# Shaping a nanobody against a helical FecR domain

The target is the FecR N-terminal domain-containing protein of Nitrosospira briensis, possibly just one domain of it. All structures and changes in binding described here come from calculation, with nothing measured.

Target sequence: MAGVQREDIVWKTAVEWVIREHGSSNSADLKELIAWLNQDSSHRAAYEEASRIWLLAVFVPSSTPPSNE

Starting nanobody: QVQLVETGGGLVQTGGSLRLSCKASGRTSDIYDMGWFRQAPGKERDFVAKITVAIDLPTYADSVKGRFTISRDNASNMVYLLMNNLKPEDTAVYYCAALLQNPLGGGGVSWEGYWGQGTQVTVSS

Backbone model:
């Protein structure tokens, strides 16, 4: 059960990083982010999934890409 | 405004390799992330890989880790996706994508996404 609580904390931290990175004030320190990602492979995995979710929300669902050039 | 042009798609056999290229032009200095999505028939467009330009940080979907490598050429605004050990489930239209950071008059930022027209990758059994 300790692994489940640690995974919840890691996930919440990753989500916070993604929010800070893309906030209107852009308060994230990218050097600090890199340091956190390098601490544990689970940190990078969580950040990658949180980033995927955010990018999909920004770009998709688009049934018509903005490709009219 | 940013224009993205993909090249390098094609037909390959299972276990094969391809390298996709994406050339960015226009407001390329505002690009924050550049990378790839893909859309298989009957499915929603999904994330594959990106690179965060300012810190050269790659990010991968779990389904492609260890098989795909994203890289960027600083001088040419090119992004590459090297796809190794291809599987039939990698068959999709691959879209280059760029996320631009736009400064706002009030001191904040906004985010704007751009797509290329897509390149077909087909992996045969």
């Amino acid at each position: 059960m300790a692994g489940v609580q640690r995974e919840d904390i890691v996930w919440k931290t990753a989500v916070e990083w993604v929010i800070r990175e893309h906030g209107s004030s852009n308060s994230a320190d990218l050097k600090e982010l890199i340091a956190w990602l390098n601490q544990d492979s689970s940190h990078r995995a969580a950040y990658e999934e949180a980033s995927r979710i955010w990018l999909l929300a920004v770009f998709v669902p688009s049934s018509t890409p903005p490709s009219n050039e | 405004q940013v224009q993205l042009v993909e090249t390098g798609g094609g037909l390959v056999q299972t276990g094969g390799s391809l390298r996709l290229s994406c050339k960015a032009s226009g407001r390329t200095s505002d690009i924050y992330d550049m990378g790839w999505f893909r859309q298989a028939p009957g499915k929603e467009r999904d994330f594959v890989a990106k690179i965060t330009v300012a810190i050269d940080l790659p990010t991968y979907a779990d389904s492609v880790k260890g098989r795909f490598t994203i890289s960027r050429d600083n001088a040419s605004n090119m992004v590459y996706l090297l796809m190794n050990n291809l599987k039939p489930e990698d068959t999709a239209v691959y879209y280059c994508a760029a996320l631009l950071q736009n400064p706002l008059g009030g001191g904040g930022v906004s985010w704007e996404g751009y797509w290329g027209q897509g390149t077909q990758v087909t992996v045969s059994s």

Numbering runs sequentially along each chain, with no antibody scheme.

The starting design lies across the target's helices. In CDR1, Y32 hydrogen-bonds to target E21. In CDR2, I55 and L57 cover target L30, I34 and L37, while in CDR3, A97, L99 and W111 meet target H22, W54 and F59. The framework joins in: F37, F47 and W115 pack against target L55, L56 and F59, and D46 and K65 form salt bridges with target R52 and E48. This design is the current lead as we begin.

## 1. What does T52R do in CDR2?

Predicted affinity decreases. The binder's threonine only grazes target E21. Arginine could in principle pair with that acid, but the mutant has no reliable pose, so contacts cannot explain the result.

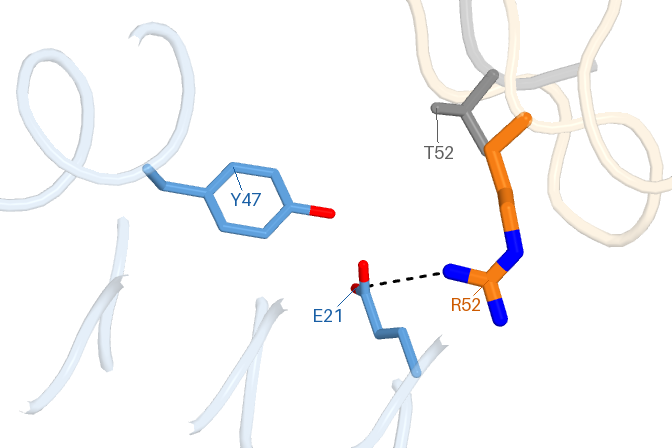
T52R near target E21 and Y47, with the old side chain gray, the new one orange and target residues blue. These views use one predicted model apiece and draw its polar contacts as dashes; only those that persist from model to model count as bonds in the text.

## 2. What if CDR3 takes L99A and W111D?

The calculation favors this mutant, which becomes the current lead. The binder shifts: L99 lay against target W54 and F59, whereas A99 meets target V58. W111 packed against target H22 and W54, whereas D111 hydrogen-bonds to W54.

Binder Y32 leaves target E21 to pack against H22 and W54, hydrogen-bonding to the latter, and binder D46 loses its salt bridge. The smaller side chains may permit this reseating, though neither can be credited alone.

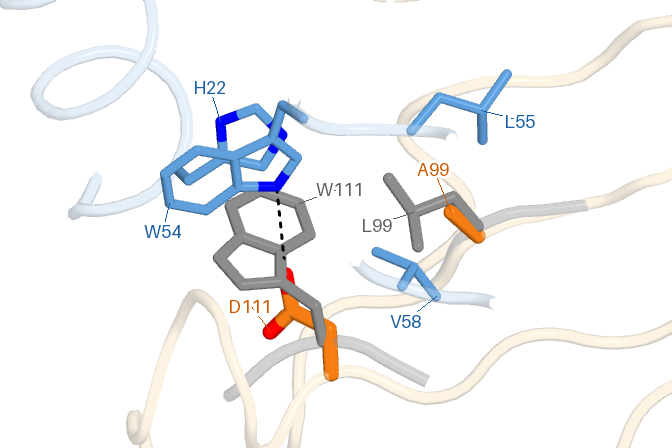
W111D and L99A by target H22, W54, L55 and V58, with the old binder laid onto the new pose.

## 3. How do Y32N, I55V and E112Q fare?

They are far inferior by the score, and no dependable pose emerges. Binder Y32 gives up the ring that lay against target H22 and W54, and I55 is shortened where it covered target L30, L33, I34 and Y47. Both losses could matter, while binder E112 hardly reached target V58.

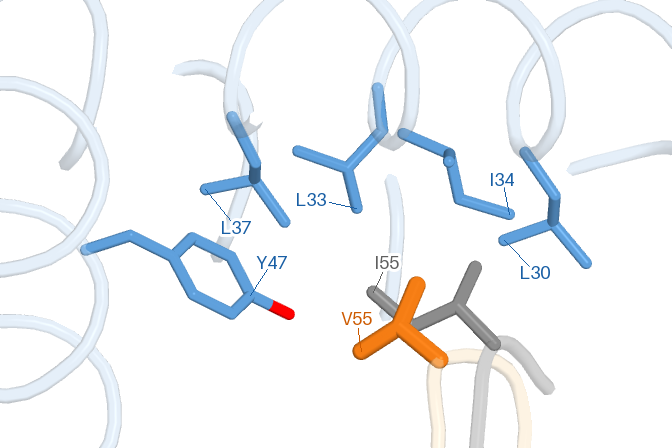
I55V among target L30, L33, I34, L37 and Y47.

## 4. What about Y32L, P58R and G107Q?

The modelled interaction gets weaker, and the placement is uncertain. Leucine cannot make binder Y32's hydrogen bond to target W54. Binder P58 and G107 only brushed target E48 and W54, but replacing proline or glycine can also alter a loop's shape.

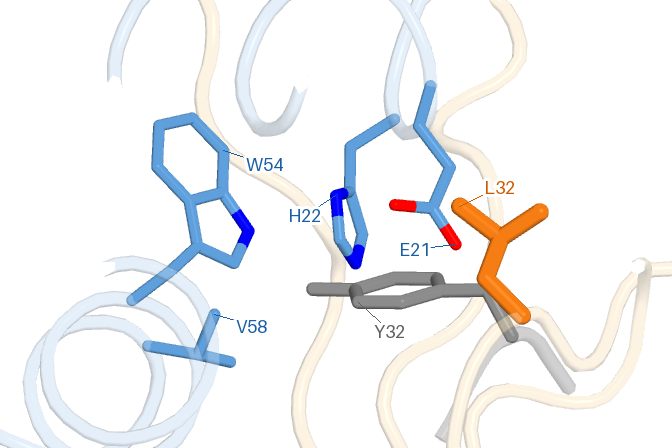
Y32L beside target E21, H22, W54 and V58.

## 5. Does Y32R with P58E help?

This pair is computed to be unfavorable, with no convincing pose. A charge replaces the binder ring beside target H22 and W54, and an acid arrives near target E48, where it might be repelled.

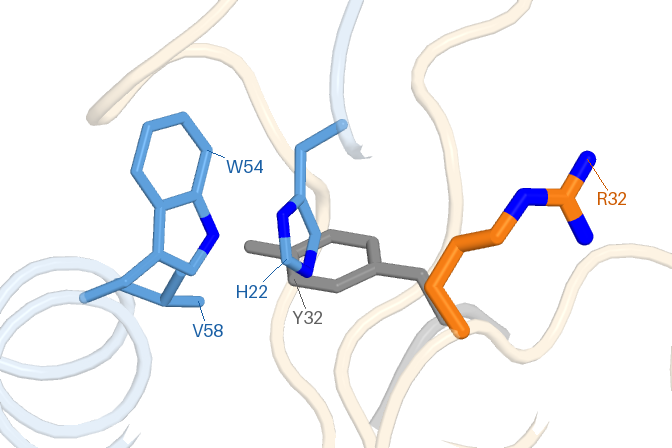
Y32R with target H22, W54 and V58.

## 6. What does D111Y do alone?

Predicted affinity falls. Binder D111 accepted a hydrogen bond from target W54, and that bond may matter in this particular background. Without a trustworthy mutant pose, we cannot say how the tyrosine sits.

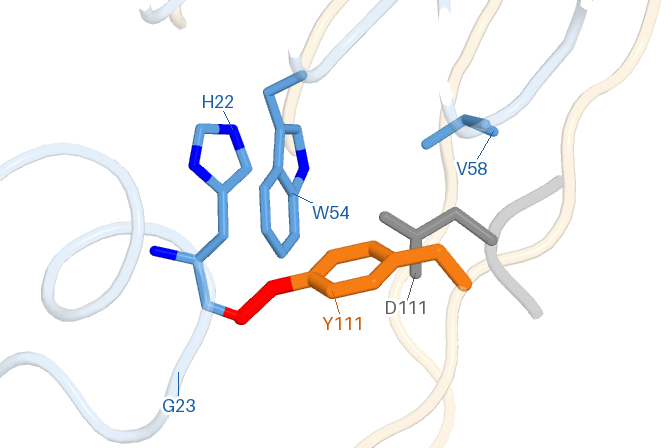
D111Y near target H22, G23, W54 and V58.

## 7. How about T52Y with Y114V?

The calculation disfavors them and finds no settled pose. Binder T52 only skimmed target E21, Y47 and S51, as Y114 did target F59. Such faint contacts leave the result unexplained.

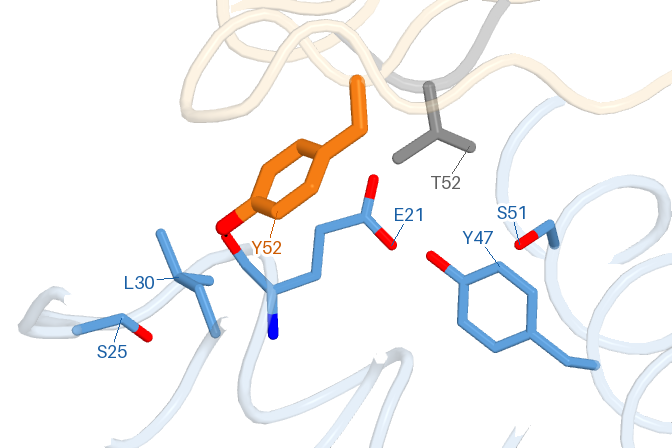
T52Y amid target E21, S25, L30, Y47 and S51.

## 8. What follows from T52K, A54V and D111M?

The modelled interaction gets much weaker, and the pose is unresolved. Methionine cannot reproduce binder D111's hydrogen bond to target W54, valine adds bulk where A54 touched target L30, and lysine brings charge to T52's marginal contact. Any of these could contribute.

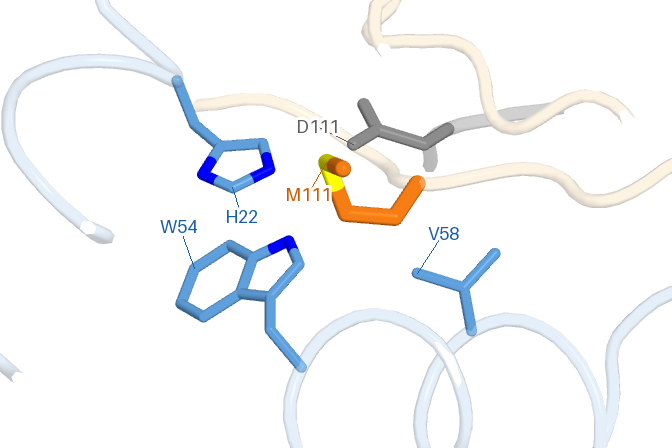
D111M beside target H22, W54 and V58.

## 9. How does CDR3 respond to A97S, G107S and Y114R?

Predicted affinity decreases sharply, with no reliable placement. Binder A97 packed against target F59, and Y114 grazed it, so making both more polar may suit that nonpolar ring poorly. Binder G107 had only a glancing contact with target W54.

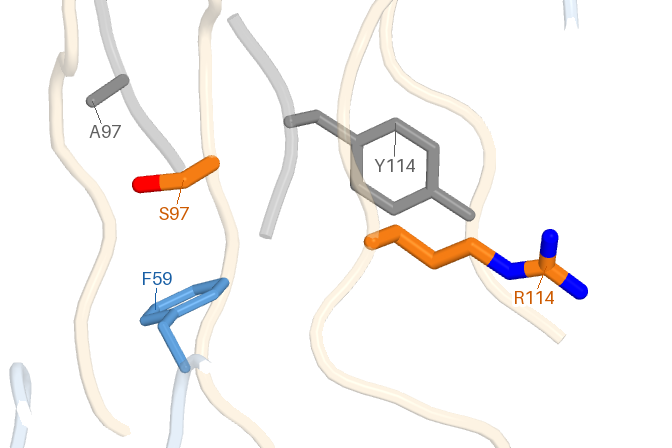
A97S and Y114R around target F59.

## 10. What does L57Y do in CDR2?

This mutant is superior by the score and becomes the current lead. The binder's leucine packed against target Y47. Tyrosine keeps that contact, adds target L37 and E48, and hydrogen-bonds to E48. Elsewhere, binder T52 gains a hydrogen bond to target Y47, while K50 loses one to target S51.

Because the mutation stands alone, it earns the credit. A broad ring tipped with a hydroxyl plausibly suits a nonpolar patch bordered by an acid.

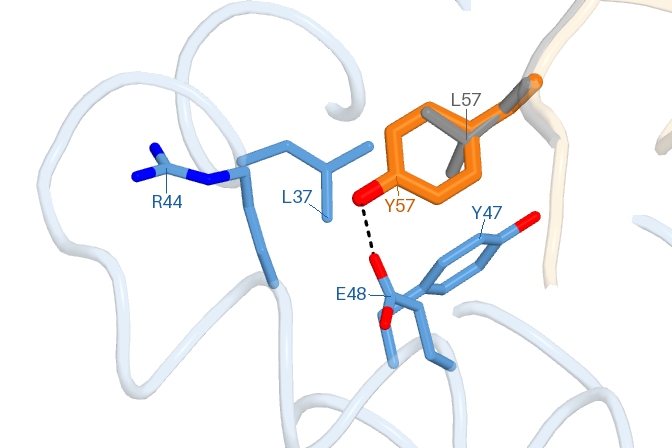
L57Y against target L37, R44, Y47 and E48.

## 11. What happens with I55V and G113W?

They are computed to be strongly unfavorable, leaving no credible pose. Valine may cover target L30, L33, I34 and Y47 less fully than binder I55 does. Tryptophan may also crowd the spot where binder G113 skirted target V58 and F59.

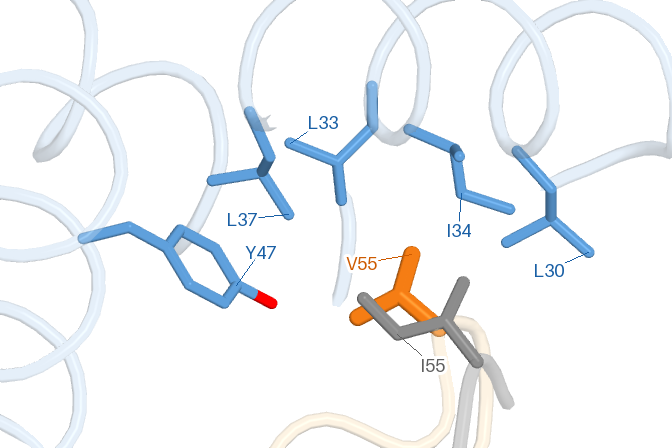
I55V facing target L30, L33, I34, L37 and Y47.

## 12. And Y32V, G108F and E112F?

Predicted affinity drops steeply, and the pose is in doubt. Valine removes binder Y32's reach and its hydrogen bond to target W54. Two large rings also enter CDR3, where G108 and E112 had only light contacts around target V58, so crowding is possible too.

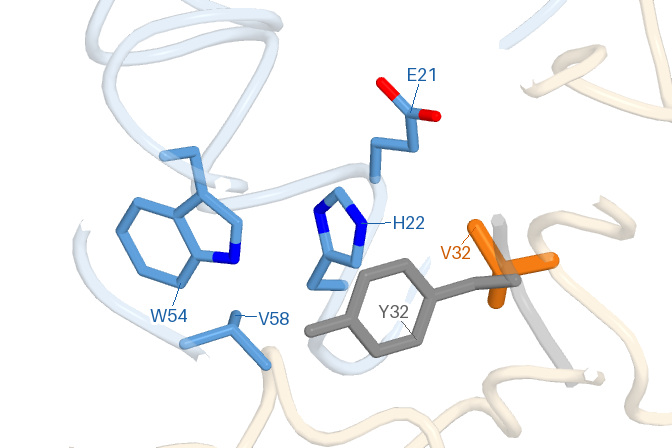
Y32V near target E21, H22, W54 and V58.

## 13. Where do Y57S and Y114K take us?

The calculation strongly disfavors them and yields no firm pose. Serine keeps a hydroxyl but probably cannot span target L37, Y47 and E48 as binder Y57 does. Lysine adds charge where binder Y114 brushed target F59.

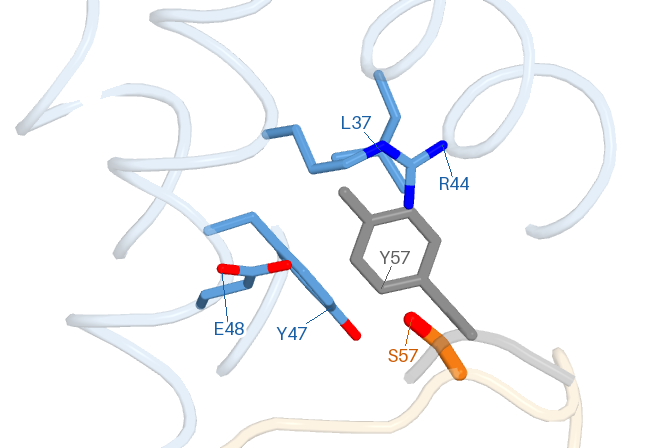
Y57S with target L37, R44, Y47 and E48.

## 14. What do K50L, T52R and D111W do together?

The modelled interaction gets stronger, and this mutant becomes the current lead. Binder L50 keeps the lysine's packing against target S51 and L55 without its charge. Binder T52 hydrogen-bonded to target Y47, whereas the arginine packs against target E21 and H22, forms a salt bridge with E21 and bonds to its backbone.

Binder D111 had slipped to marginal contact, and W111 now packs against target H22 and W54. Binder Y32 loses W54, while D33 gains H22. Since T52R alone was disfavored in the starting design, its value seems to depend on its neighbors, perhaps including removal of the positive charge at 50.

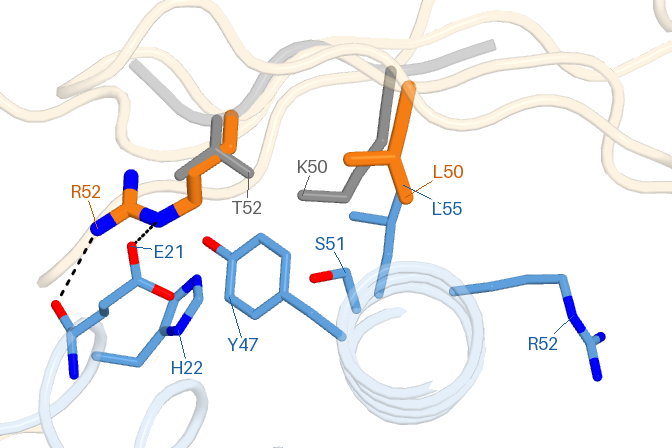
K50L and T52R with target E21, H22, Y47, S51, R52 and L55.

## 15. How do Y32S, Y57Q and A99S compare?

This mutant is greatly inferior by the score and has no dependable pose. The binder loses its rings against target H22 and the L37, Y47 and E48 patch, and gains a hydroxyl where A99 met target W54 and V58. Reduced nonpolar packing is a plausible cause.

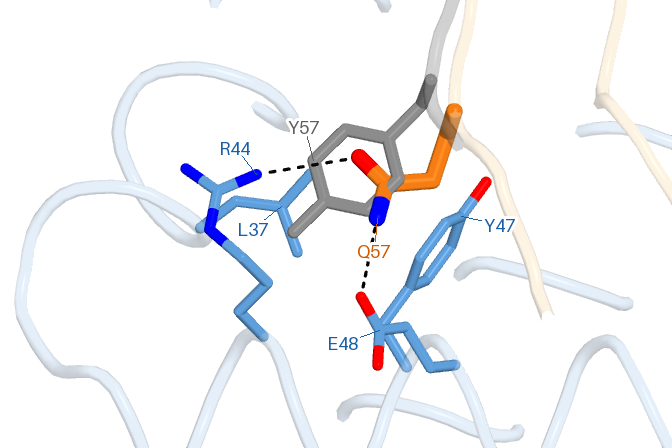
Y57Q beside target L37, R44, Y47 and E48.

## 16. What about Y32M, Q101R and W111D?

Predicted affinity is essentially unchanged, so the current lead stays. Binder M32 packs against target H22 as tyrosine did. Binder Q101 hydrogen-bonded to the backbone of target H22 and G23, which arginine merely grazes. Binder D111 retains the tryptophan's partners and adds a hydrogen bond to target W54.

Meanwhile, binder R52 trades its bond to the target E21 backbone for bonds to target H22 and Y47. Gains and losses may cancel.

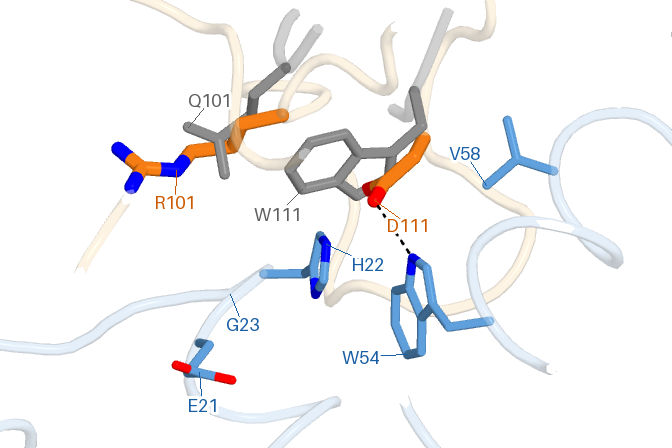
W111D and Q101R near target E21, H22, G23, W54 and V58.

## 17. What comes of L50S, Y57D and A98S?

The modelled interaction weakens greatly, with no clear pose. Serine offers less surface than binder L50 to target S51 and L55. Aspartate replaces binder Y57's hydrogen-bond donor with a charge that target E48 could repel. Binder A98 scarcely reached target F59.

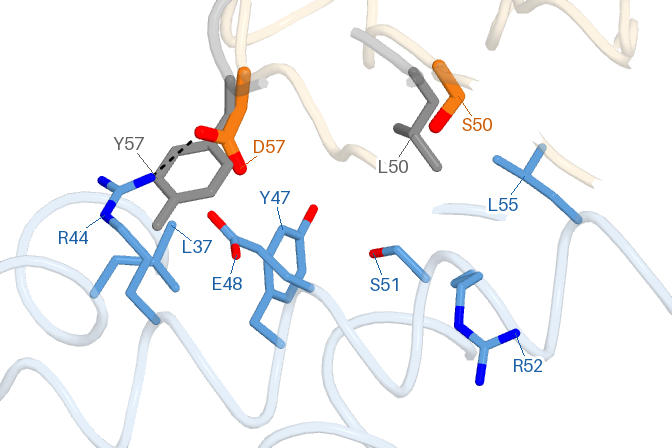
Y57D and L50S with target L37, R44, Y47, E48, S51, R52 and L55.

## 18. What if CDR3 takes L104I, W111Y and E112I?

Predicted affinity increases, making this the current lead. Binder Y111 keeps the tryptophan's packing against target W54 but leaves H22. Binder position 104 has no steady contact before or after, and 112 still only brushes target V58.

Binder Y32 regains target W54, and binder R52 packs against target Y47 and S51 while losing its bond to the E21 backbone. Binder D33 loses target H22. The smaller ring may let its neighbors settle, but the contacts do not single out a cause. Tyrosine at 111, disfavored earlier, fits this background.

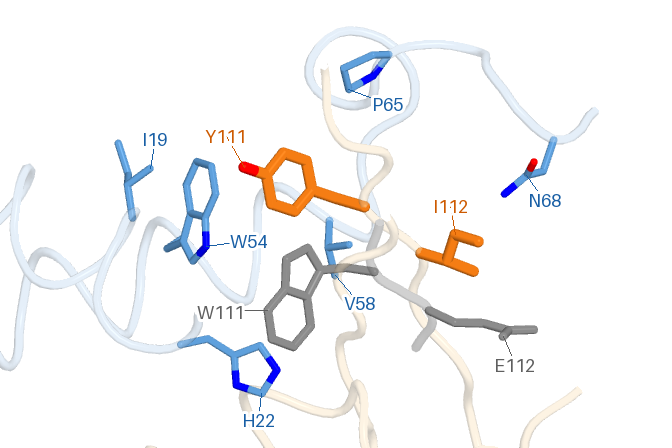
W111Y and E112I with target I19, H22, W54, V58, P65 and N68.

## 19. What do I31T and A98F change?

They are computed to be highly unfavorable. Binder position 31 loses its faint touch on target H22, and F98 engages target F59 no more than alanine did. Binder Y32 loses target W54 and A54 loses target E21, although D33, R52 and I55 gain contacts. The larger side chain may disturb CDR3, but these exchanges do not explain so large a drop.

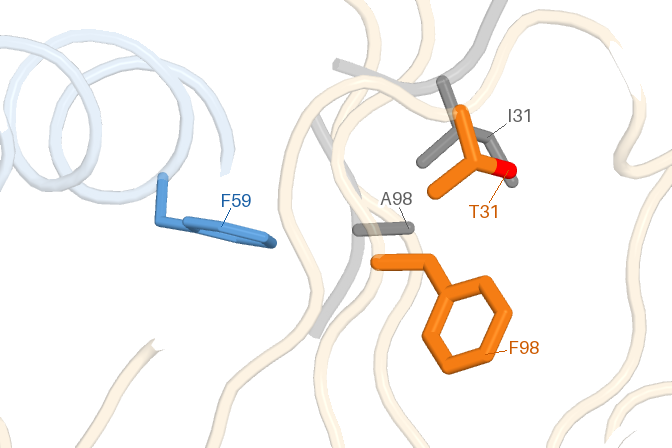
A98F and I31T, shown with target F59.

## What does this target want?

The best design is mutant 18, carrying K50L, T52R, L57Y, L99A, L104I, W111Y and E112I. It is far superior to the start by the score, and its predicted interface is moderately confident.

Final nanobody: QVQLVETGGGLVQTGGSLRLSCKASGRTSDIYDMGWFRQAPGKERDFVALIRVAIDYPTYADSVKGRFTISRDNASNMVYLLMNNLKPEDTAVYYCAAALQNPIGGGGVSYIGYWGQGTQVTVSS

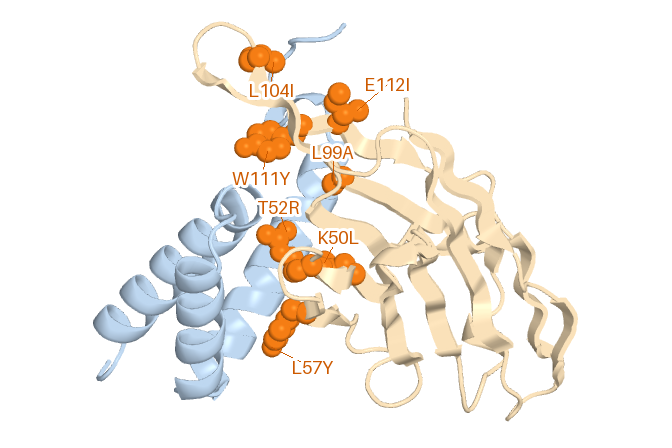
The final complex, with the target pale blue, the binder pale orange and side chains that differ from the start as orange spheres.

In CDR2, the predictions favor tyrosine at 57, covering target L37 and Y47 and hydrogen-bonding to E48, the only gain traced to a single mutation. They also favor isoleucine at 55 against target L30, L33 and I34, and leucine at 50 against target L55, accompanied by arginine at 52 to pair with target E21.

Around target H22 and W54, the favored design uses tyrosines at binder 32 and 111, although methionine at 32 with aspartate at 111 was tolerated in one combination. Binder A97 and A99 supply small nonpolar surfaces for target F59 and V58, while framework F37, F47 and W115 cover target L55, L56, R52 and F59.

The calculations disfavor mutants that shorten binder 55, put small or polar residues at 32, 50 or 57, or add bulk at 98, 108 or 113. These warnings come from combined mutations, so each is tentative. Above all, judge a side chain with its neighbors: arginine at 52 and tyrosine at 111 are each disfavored in one setting and part of the best design in another.